# Minibinder substitutions against a bacterial HEAT repeat domain-containing protein

Target, a HEAT repeat domain-containing protein from bacteria: MQIFQSEAELLQALDKHDALVRRCVDGTIGFWEFCEEYADFYAFHALDGHESDEEERALLEKHDSRIEPHRVISYEILGKVCSDEDARRKIYREAGRFGSARAVELLSRVDFGP

Starting binder: MKEEIEFLEERLERANEIMVANYREVAAVMGVDEEEVEKTVEKIRSPDFSEEDYQEIKGAVSPFIFMQIRKIQKRLKELEEME

The two are predicted to dock like this:
Amino acid sequence: MQIFQSEAELLQALDKHDALVRRCVDGTIGFWEFCEEYADFYAFHALDGHESDEEERALLEKHDSRIEPHRVISYEILGKVCSDEDARRKIYREAGRFGSARAVELLSRVDFGP
Amino acid sequence: MKEEIEFLEERLERANEIMVANYREVAAVMGVDEEEVEKTVEKIRSPDFSEEDYQEIKGAVSPFIFMQIRKIQKRLKELEEME
Repeated sequence: MQIFQSEAELLQALDKHDALVRRCVDGTIGFWEFCEEYADFYAFHALDGHESDEEERALLEKHDSRIEPHRVISYEILGKVCSDEDARRKIYREAGRFGSARAVELLSRVDFGP
Repeated sequence: MKEEIEFLEERLERANEIMVANYREVAAVMGVDEEEVEKTVEKIRSPDFSEEDYQEIKGAVSPFIFMQIRKIQKRLKELEEME
């Protein structure tokens, strides 16, 4: 299946979501509001290529350097976050989970290039 | 329409497996009994996995992953109702 109708559509989606992350990092939107909006990106766009046809996989591979930061965000940051209440519990911190403040700090370290 | 449904079903299955992997990671640290781990994994993989079920494991599985699952389920329901 081909989710992006064109290369321009993929680049526009990437630009939009790069900007969304920056808005979270600079405090323009709250972390949990950011999560809700950002979840659409990974819910409805097969950025890993598992659900894509051969043509779309080639397109995703061509732009891997733009997509890879969003994979890191999705799997290593947002995929490991828990509620701020649960983050206060030692057992979840020992399991590698963290709250919104740490998540935002990690987001600020992601390299998007320009 | 049919392609979008198939896409979303595959996305949902992958999101459930990410949830399973994350739950197992935390359960291992917490020392959860293996029998209880497998019961929870079976529930995560259930098409009926609910918000109440999620609340039981929310410290182990990110709200971000659950948000994705809820959005996919909502879209699938909408598409099925259009048929």

All structures and binding effects here are computed predictions, not measurements.

## Around target Y92, E51 and L78

The first candidate carries G59F in binder helix 3, where the glycine only grazes target C82, D86, Y92 and R97. It ranks worse than the starting design, which remains the current lead. The ring reaches Y92 but seems to crowd its neighbours: binder V26 loses Y92 and R97, and binder K58 loses its salt bridge to D86.

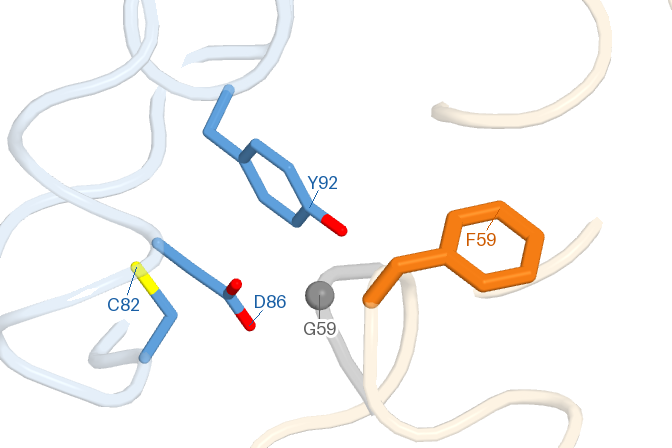
G59F beside target C82, D86 and Y92, with the old side chain gray, the new one orange and target residues blue. The close-ups each come from a single predicted structure, whose polar contacts are dashed; a bond that most other predictions lack is treated as absent in the text.

E10R reverses a charge in binder helix 1 that lies against the like charge of target E51. Predicted binding is about the same, and E10 stays. The arginine rests on E51 without forming a salt bridge, which suggests that the original repulsion costs little.

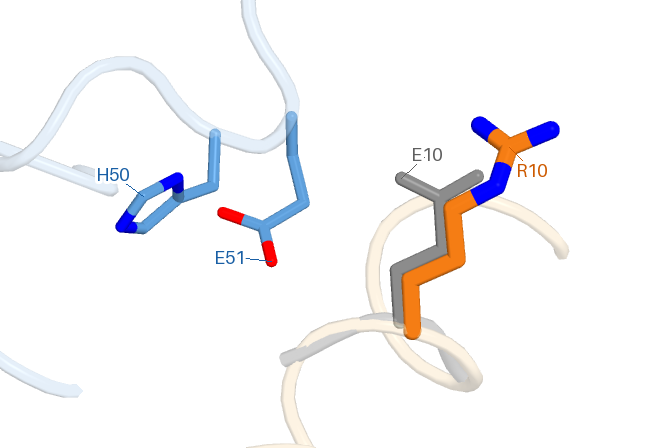
E10R near target H50 and E51.

F64E and M67E come together in binder helix 4, where F64 sits against target Y38, A39, S74 and L78, and M67 against C35 and E36. This candidate is a far poorer predicted binder and is dropped. It cannot be placed reliably on the target, so its contacts are unknown. Two carboxylates plausibly suit this largely nonpolar patch and its acidic rim badly, though their effects cannot be separated.

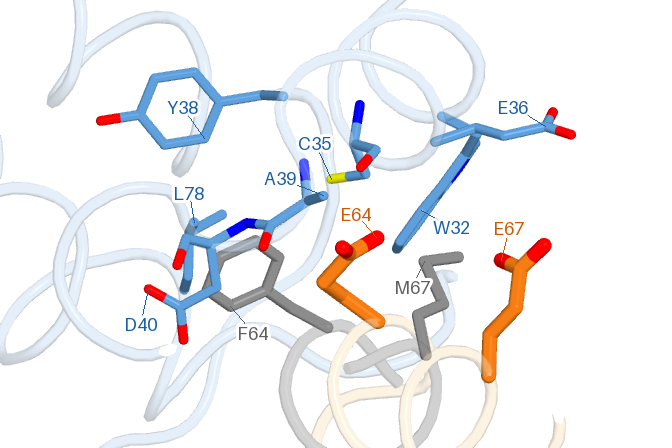
F64E and M67E with target W32, C35, E36, Y38, A39, D40 and L78.

## Along binder helix 1

The next candidate pairs F7Y with I18Q. Binder F7 contacts target M1, I3, F44, H45, A46 and E51, while I18 leans on target Y75. The ranking hardly moves, and neither substitution is kept. The tyrosine trades F44 and H45 for a hydrogen bond to the A46 backbone, perhaps an even exchange, and the glutamine still meets Y75.

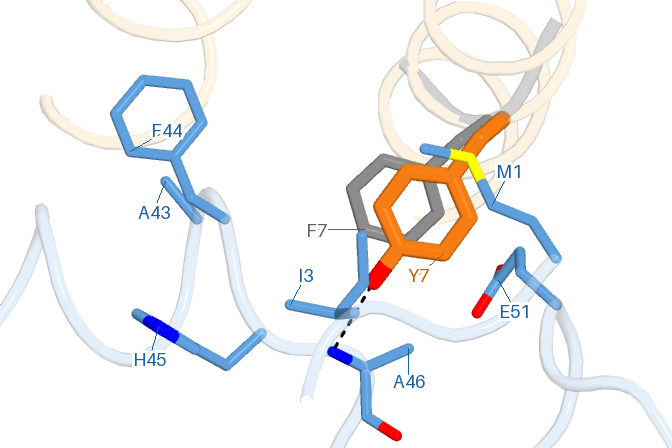
F7Y among target M1, I3, A43, F44, H45, A46 and E51.

E3F and F7W alter the same end of the helix, where binder E3 touches target M1 and F7 covers the patch just described. The pair ranks level with the current lead, which stands. F3 only skims M1, while W7 keeps all of the old ring's partners except H45. Position 7 appears to accept various aromatic rings.

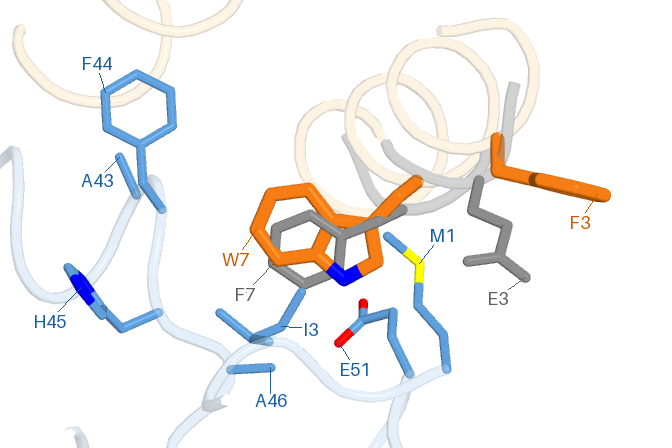
F7W and E3F with target M1, I3, A43, F44, H45, A46 and E51.

M30I replaces a binder methionine that rests on target I91. No real change in binding is predicted, so M30 remains. Isoleucine makes the same contact, as might be expected when one nonpolar side chain replaces another.

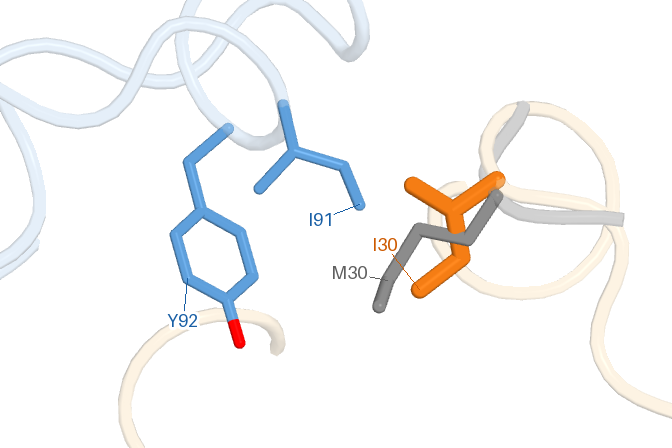
M30I beside target I91 and Y92.

## Binder L8 and the entry to helix 4

L8A and S62G shorten two binder side chains. L8, in helix 1, lies on target F44; S62, in the loop before helix 4, hydrogen-bonds to the backbone of target L78 and V81 and touches G79 and V81. The candidate ranks about the same and is set aside. A8 has no lasting contact and G62 only brushes V81, but binder R11 and R14 gain salt bridges to target D48. The lost contacts may be minor, or the gains may offset them.

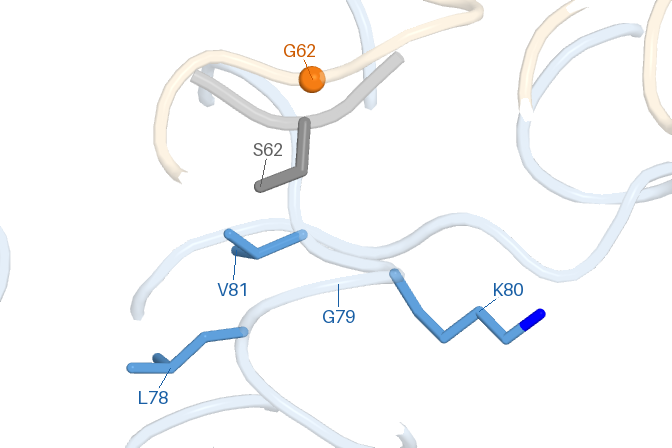
S62G near target L78, G79, K80 and V81.

At the start of binder helix 4, P63G removes a proline that nestles against target W32 and V81. The substitution is predicted to impair binding and is discarded. Glycine loses W32 and scarcely reaches V81, and neighbouring S62 also lets go of V81. Proline probably supplies both a nonpolar surface and a rigid start to the helix.

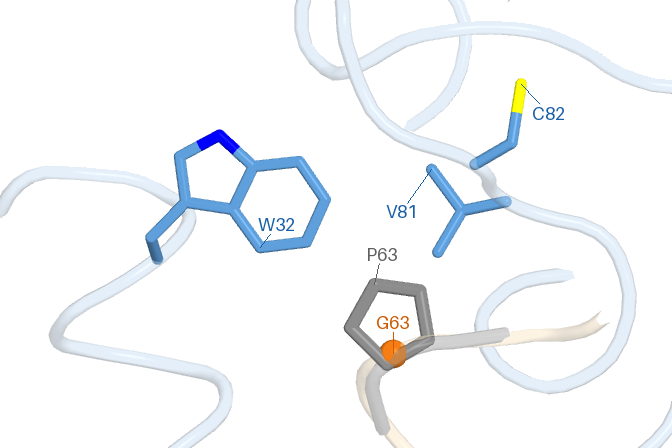
P63G with target W32, V81 and C82.

## Around target K80, D86 and I91

I18E and E25K both fall in binder helix 1, where I18 touches target Y75 and E25 forms salt bridges with target K80 and R97. Together they leave the ranking essentially unchanged, and neither is retained. E18 adds a hydrogen bond to Y75, whereas K25 loses the salt bridges and puts a positive charge near K80. The effects may cancel, or these ion pairs may contribute little.

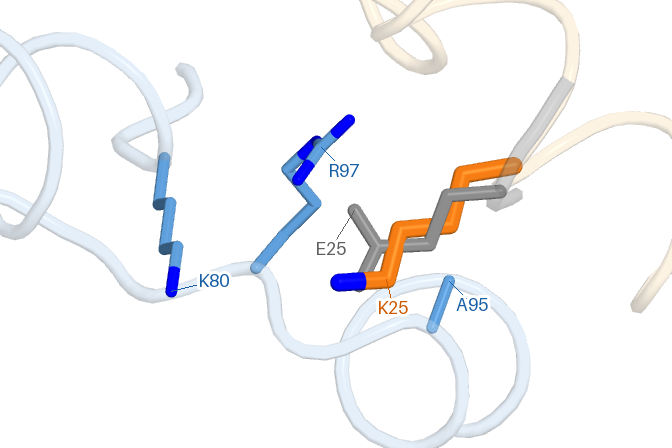
E25K near target K80, A95 and R97.

K58R changes the lysine in binder helix 3 that pairs with target D86. The result is a comparable predicted binder, so K58 stays. Arginine keeps that salt bridge, adds one to E85 and hydrogen-bonds to S83. The extra polar contacts bring no evident gain, perhaps because water competes for them.

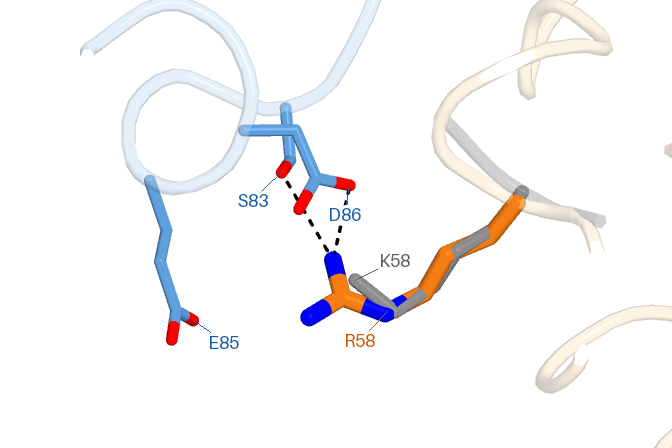
K58R with target S83, E85 and D86.

M30K puts a charge where binder M30 meets target I91. It ranks alongside the current lead and is not adopted. Lysine still lies on I91, presumably through its hydrocarbon stem, so methionine, isoleucine and lysine all serve here.

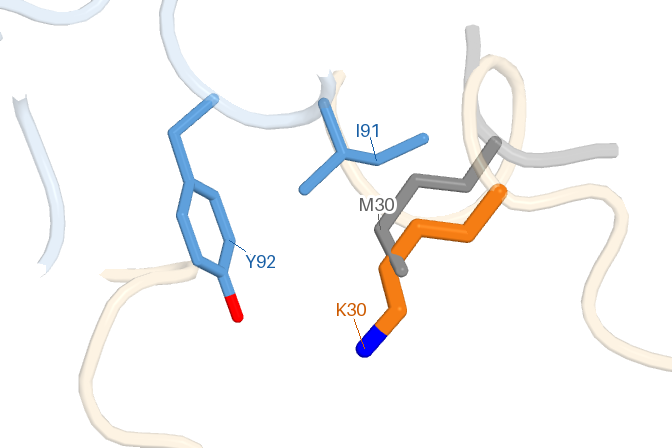
M30K beside target I91 and Y92.

## Binder helix 4 and positions 18 and 30

One candidate combines I18R, at the binder's contact with target Y75, and Q68M, where a helix 4 glutamine lies across target A39, Y42 and A43. It ranks better and becomes the current lead. R18 keeps Y75 and adds hydrogen bonds to target S74, including its backbone. M68 has the same partners as the glutamine but offers that largely nonpolar surface a better chemical match. Either change, or both, could account for the gain.

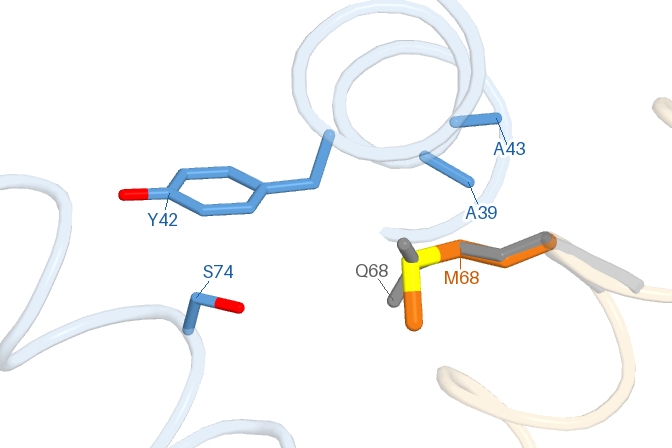
Q68M with target A39, Y42, A43 and S74.

On this new lead, I72L changes a helix 4 residue that contacts target A43. It is predicted to improve binding and is carried forward. Leucine keeps A43 and also reaches target F44. Branching one carbon farther from the backbone probably gives a closer fit, and leucine also favors helices more than isoleucine does.

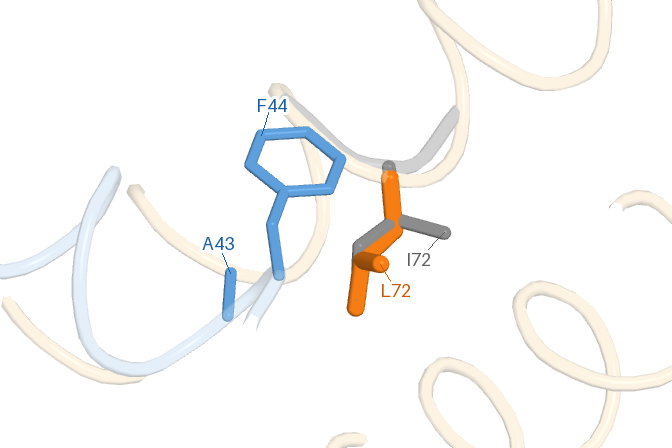
I72L against target A43 and F44.

M30K returns on the updated lead, where binder M30 still rests on target I91. Predicted binding again holds steady, and the methionine stays. K30 preserves the I91 contact, while binder V26 loses target R97 and K58 loses D86, suggesting that those two contacts are not decisive.

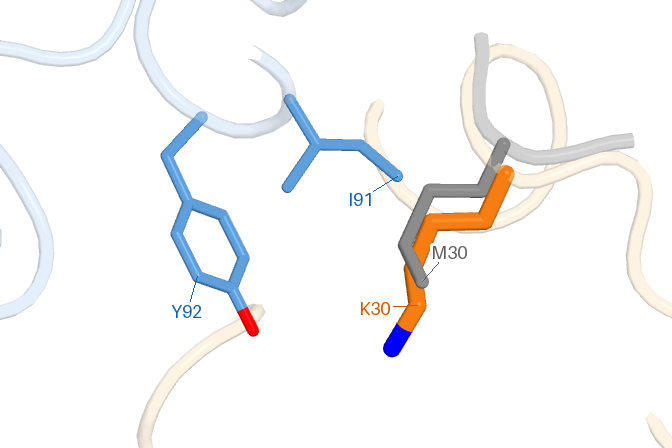
M30K near target I91 and Y92.

F64D and I65W alter adjacent residues of binder helix 4: F64 meets target Y38, A39, S74 and L78, and I65 touches G79. The candidate ranks far worse, leaving the current lead in place. D64 retains only L78, W65 keeps G79 and hydrogen-bonds to the S74 backbone, and binder P63 slips off V81 and C82. Both candidates with an acid at 64 fare very poorly, which points to the lost ring, although each carries a second substitution.

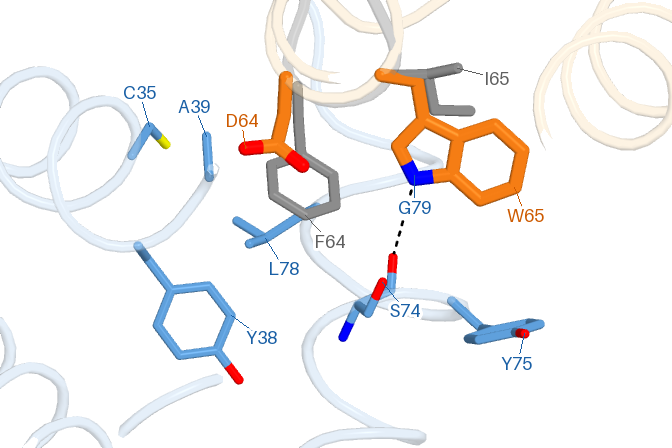
F64D and I65W among target C35, Y38, A39, S74, Y75, L78 and G79.

## The binder's N-terminal stretch and positions 30, 58 and 64

E3L and K58Y replace the binder glutamate that touches target M1 and the lysine that pairs with target D86. This is a poorer predicted binder, and it is dropped. L3 hardly reaches M1, and Y58 makes only glancing contact with D86 and Y92. Losing a positive charge beside an acidic patch may matter, but the salt bridge also disappears without penalty in other candidates, and E3L may share responsibility.

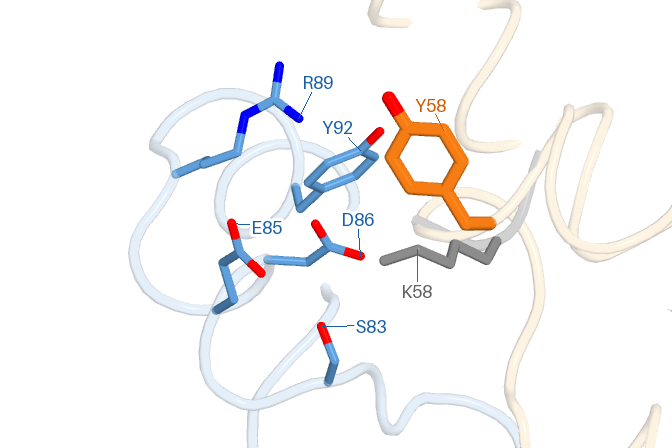
K58Y near target S83, E85, D86, R89 and Y92.

R11K changes an arginine in binder helix 1 that hydrogen-bonds to the backbone of target Y42 and A43 and forms a salt bridge with E51. The ranking is much the same, so R11 remains. Lysine bonds to the Y42 and H45 backbone and touches A43 and E51, without the salt bridge. Either basic side chain seems able to satisfy the backbone carbonyls here.

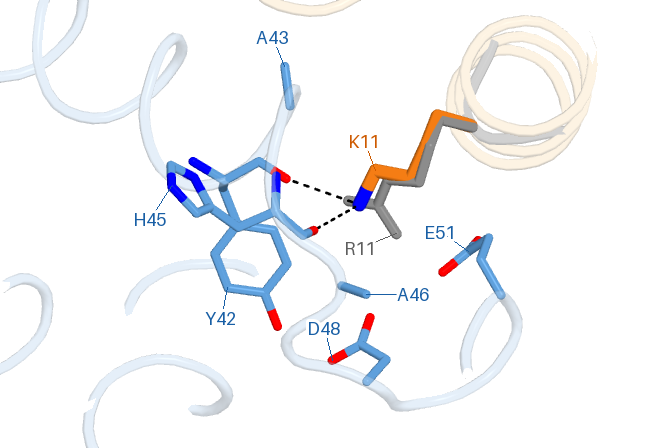
R11K with target Y42, A43, H45, A46, D48 and E51.

M1S replaces the binder's own first residue, which makes no persistent contact with the target. The candidate ranks better and takes over as the current lead. Serine does not engage the target either, so the contacts offer no explanation for the gain.

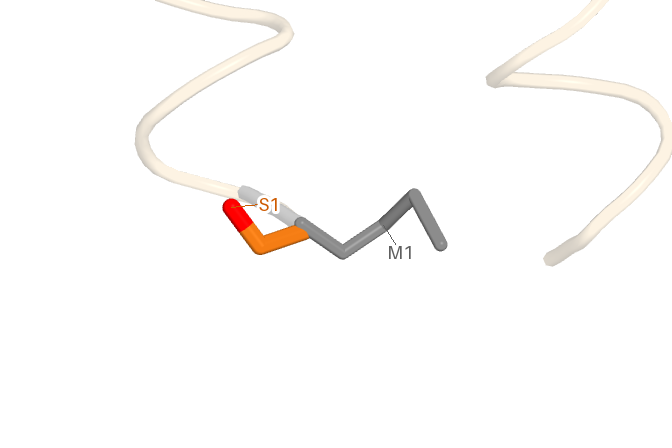
M1S in the binder, with no target residue close enough to be drawn.

M30K is now paired with F64W, changing the binder's contact with target I91 and the ring that sits against target Y38, A39, S74 and L78. The pair makes little difference to predicted binding and is not kept. K30 holds I91, while W64 retains the phenylalanine's partners, adds C35 and Y42, and hydrogen-bonds to the C35 backbone. Since M30K alone is neutral on earlier leads, the site probably accommodates the larger ring without rewarding it.

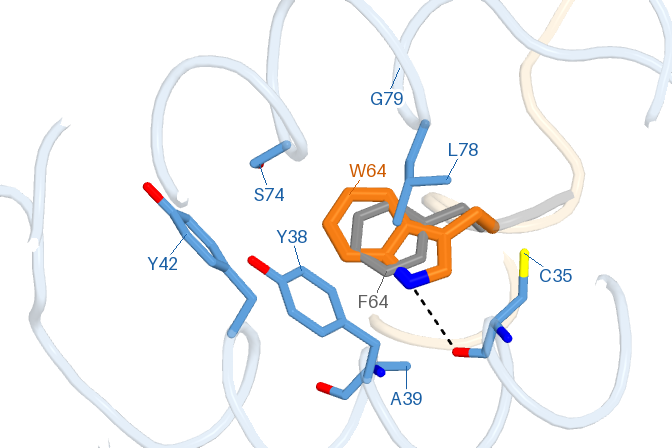
F64W among target C35, Y38, A39, Y42, S74, L78 and G79.

## The interface as a whole

The best design carries M1S, I18R, Q68M and I72L. It ranks far better than the starting binder, and its interface is predicted with confidence.

Final binder: SKEEIEFLEERLERANERMVANYREVAAVMGVDEEEVEKTVEKIRSPDFSEEDYQEIKGAVSPFIFMMIRKLQKRLKELEEME

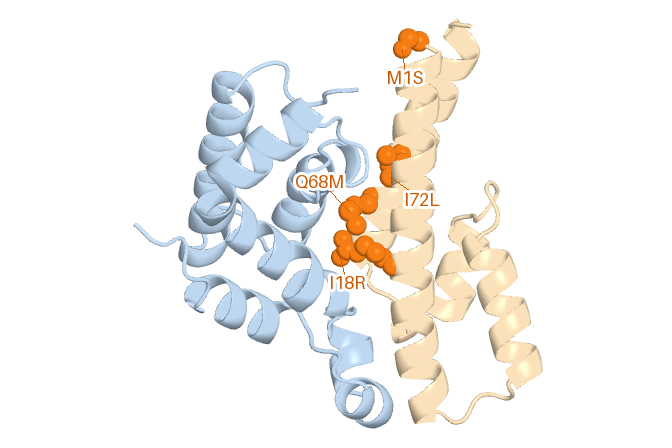
The final complex, with the target pale blue, the binder pale orange and the side chains that differ from the start shown as orange spheres.

The predictions favor a largely nonpolar face on binder helix 4: proline at 63 against target W32 and V81, an aromatic ring at 64 against Y38, A39, S74 and L78, and leucine at 72 reaching A43 and F44. Methionine at 68, across target A39, Y42 and A43, is favored together with arginine at 18, which bonds to S74. Serine at the binder's first position is also preferred, for no visible reason.

Elsewhere the modelled interface is more permissive. Binder position 7 accepts different aromatic rings near target M1, I3 and A46; positions 11 and 58 take either lysine or arginine, facing the target Y42 backbone and D86 respectively; and position 30 takes varied side chains that can lie on target I91. Extra polar contacts do not by themselves ensure better predicted binding.

The predictions argue against a bulky ring at binder position 59 and glycine at 63. On evidence from paired substitutions, they also disfavor E3L with K58Y and, most strongly, an acidic residue in place of the ring at 64.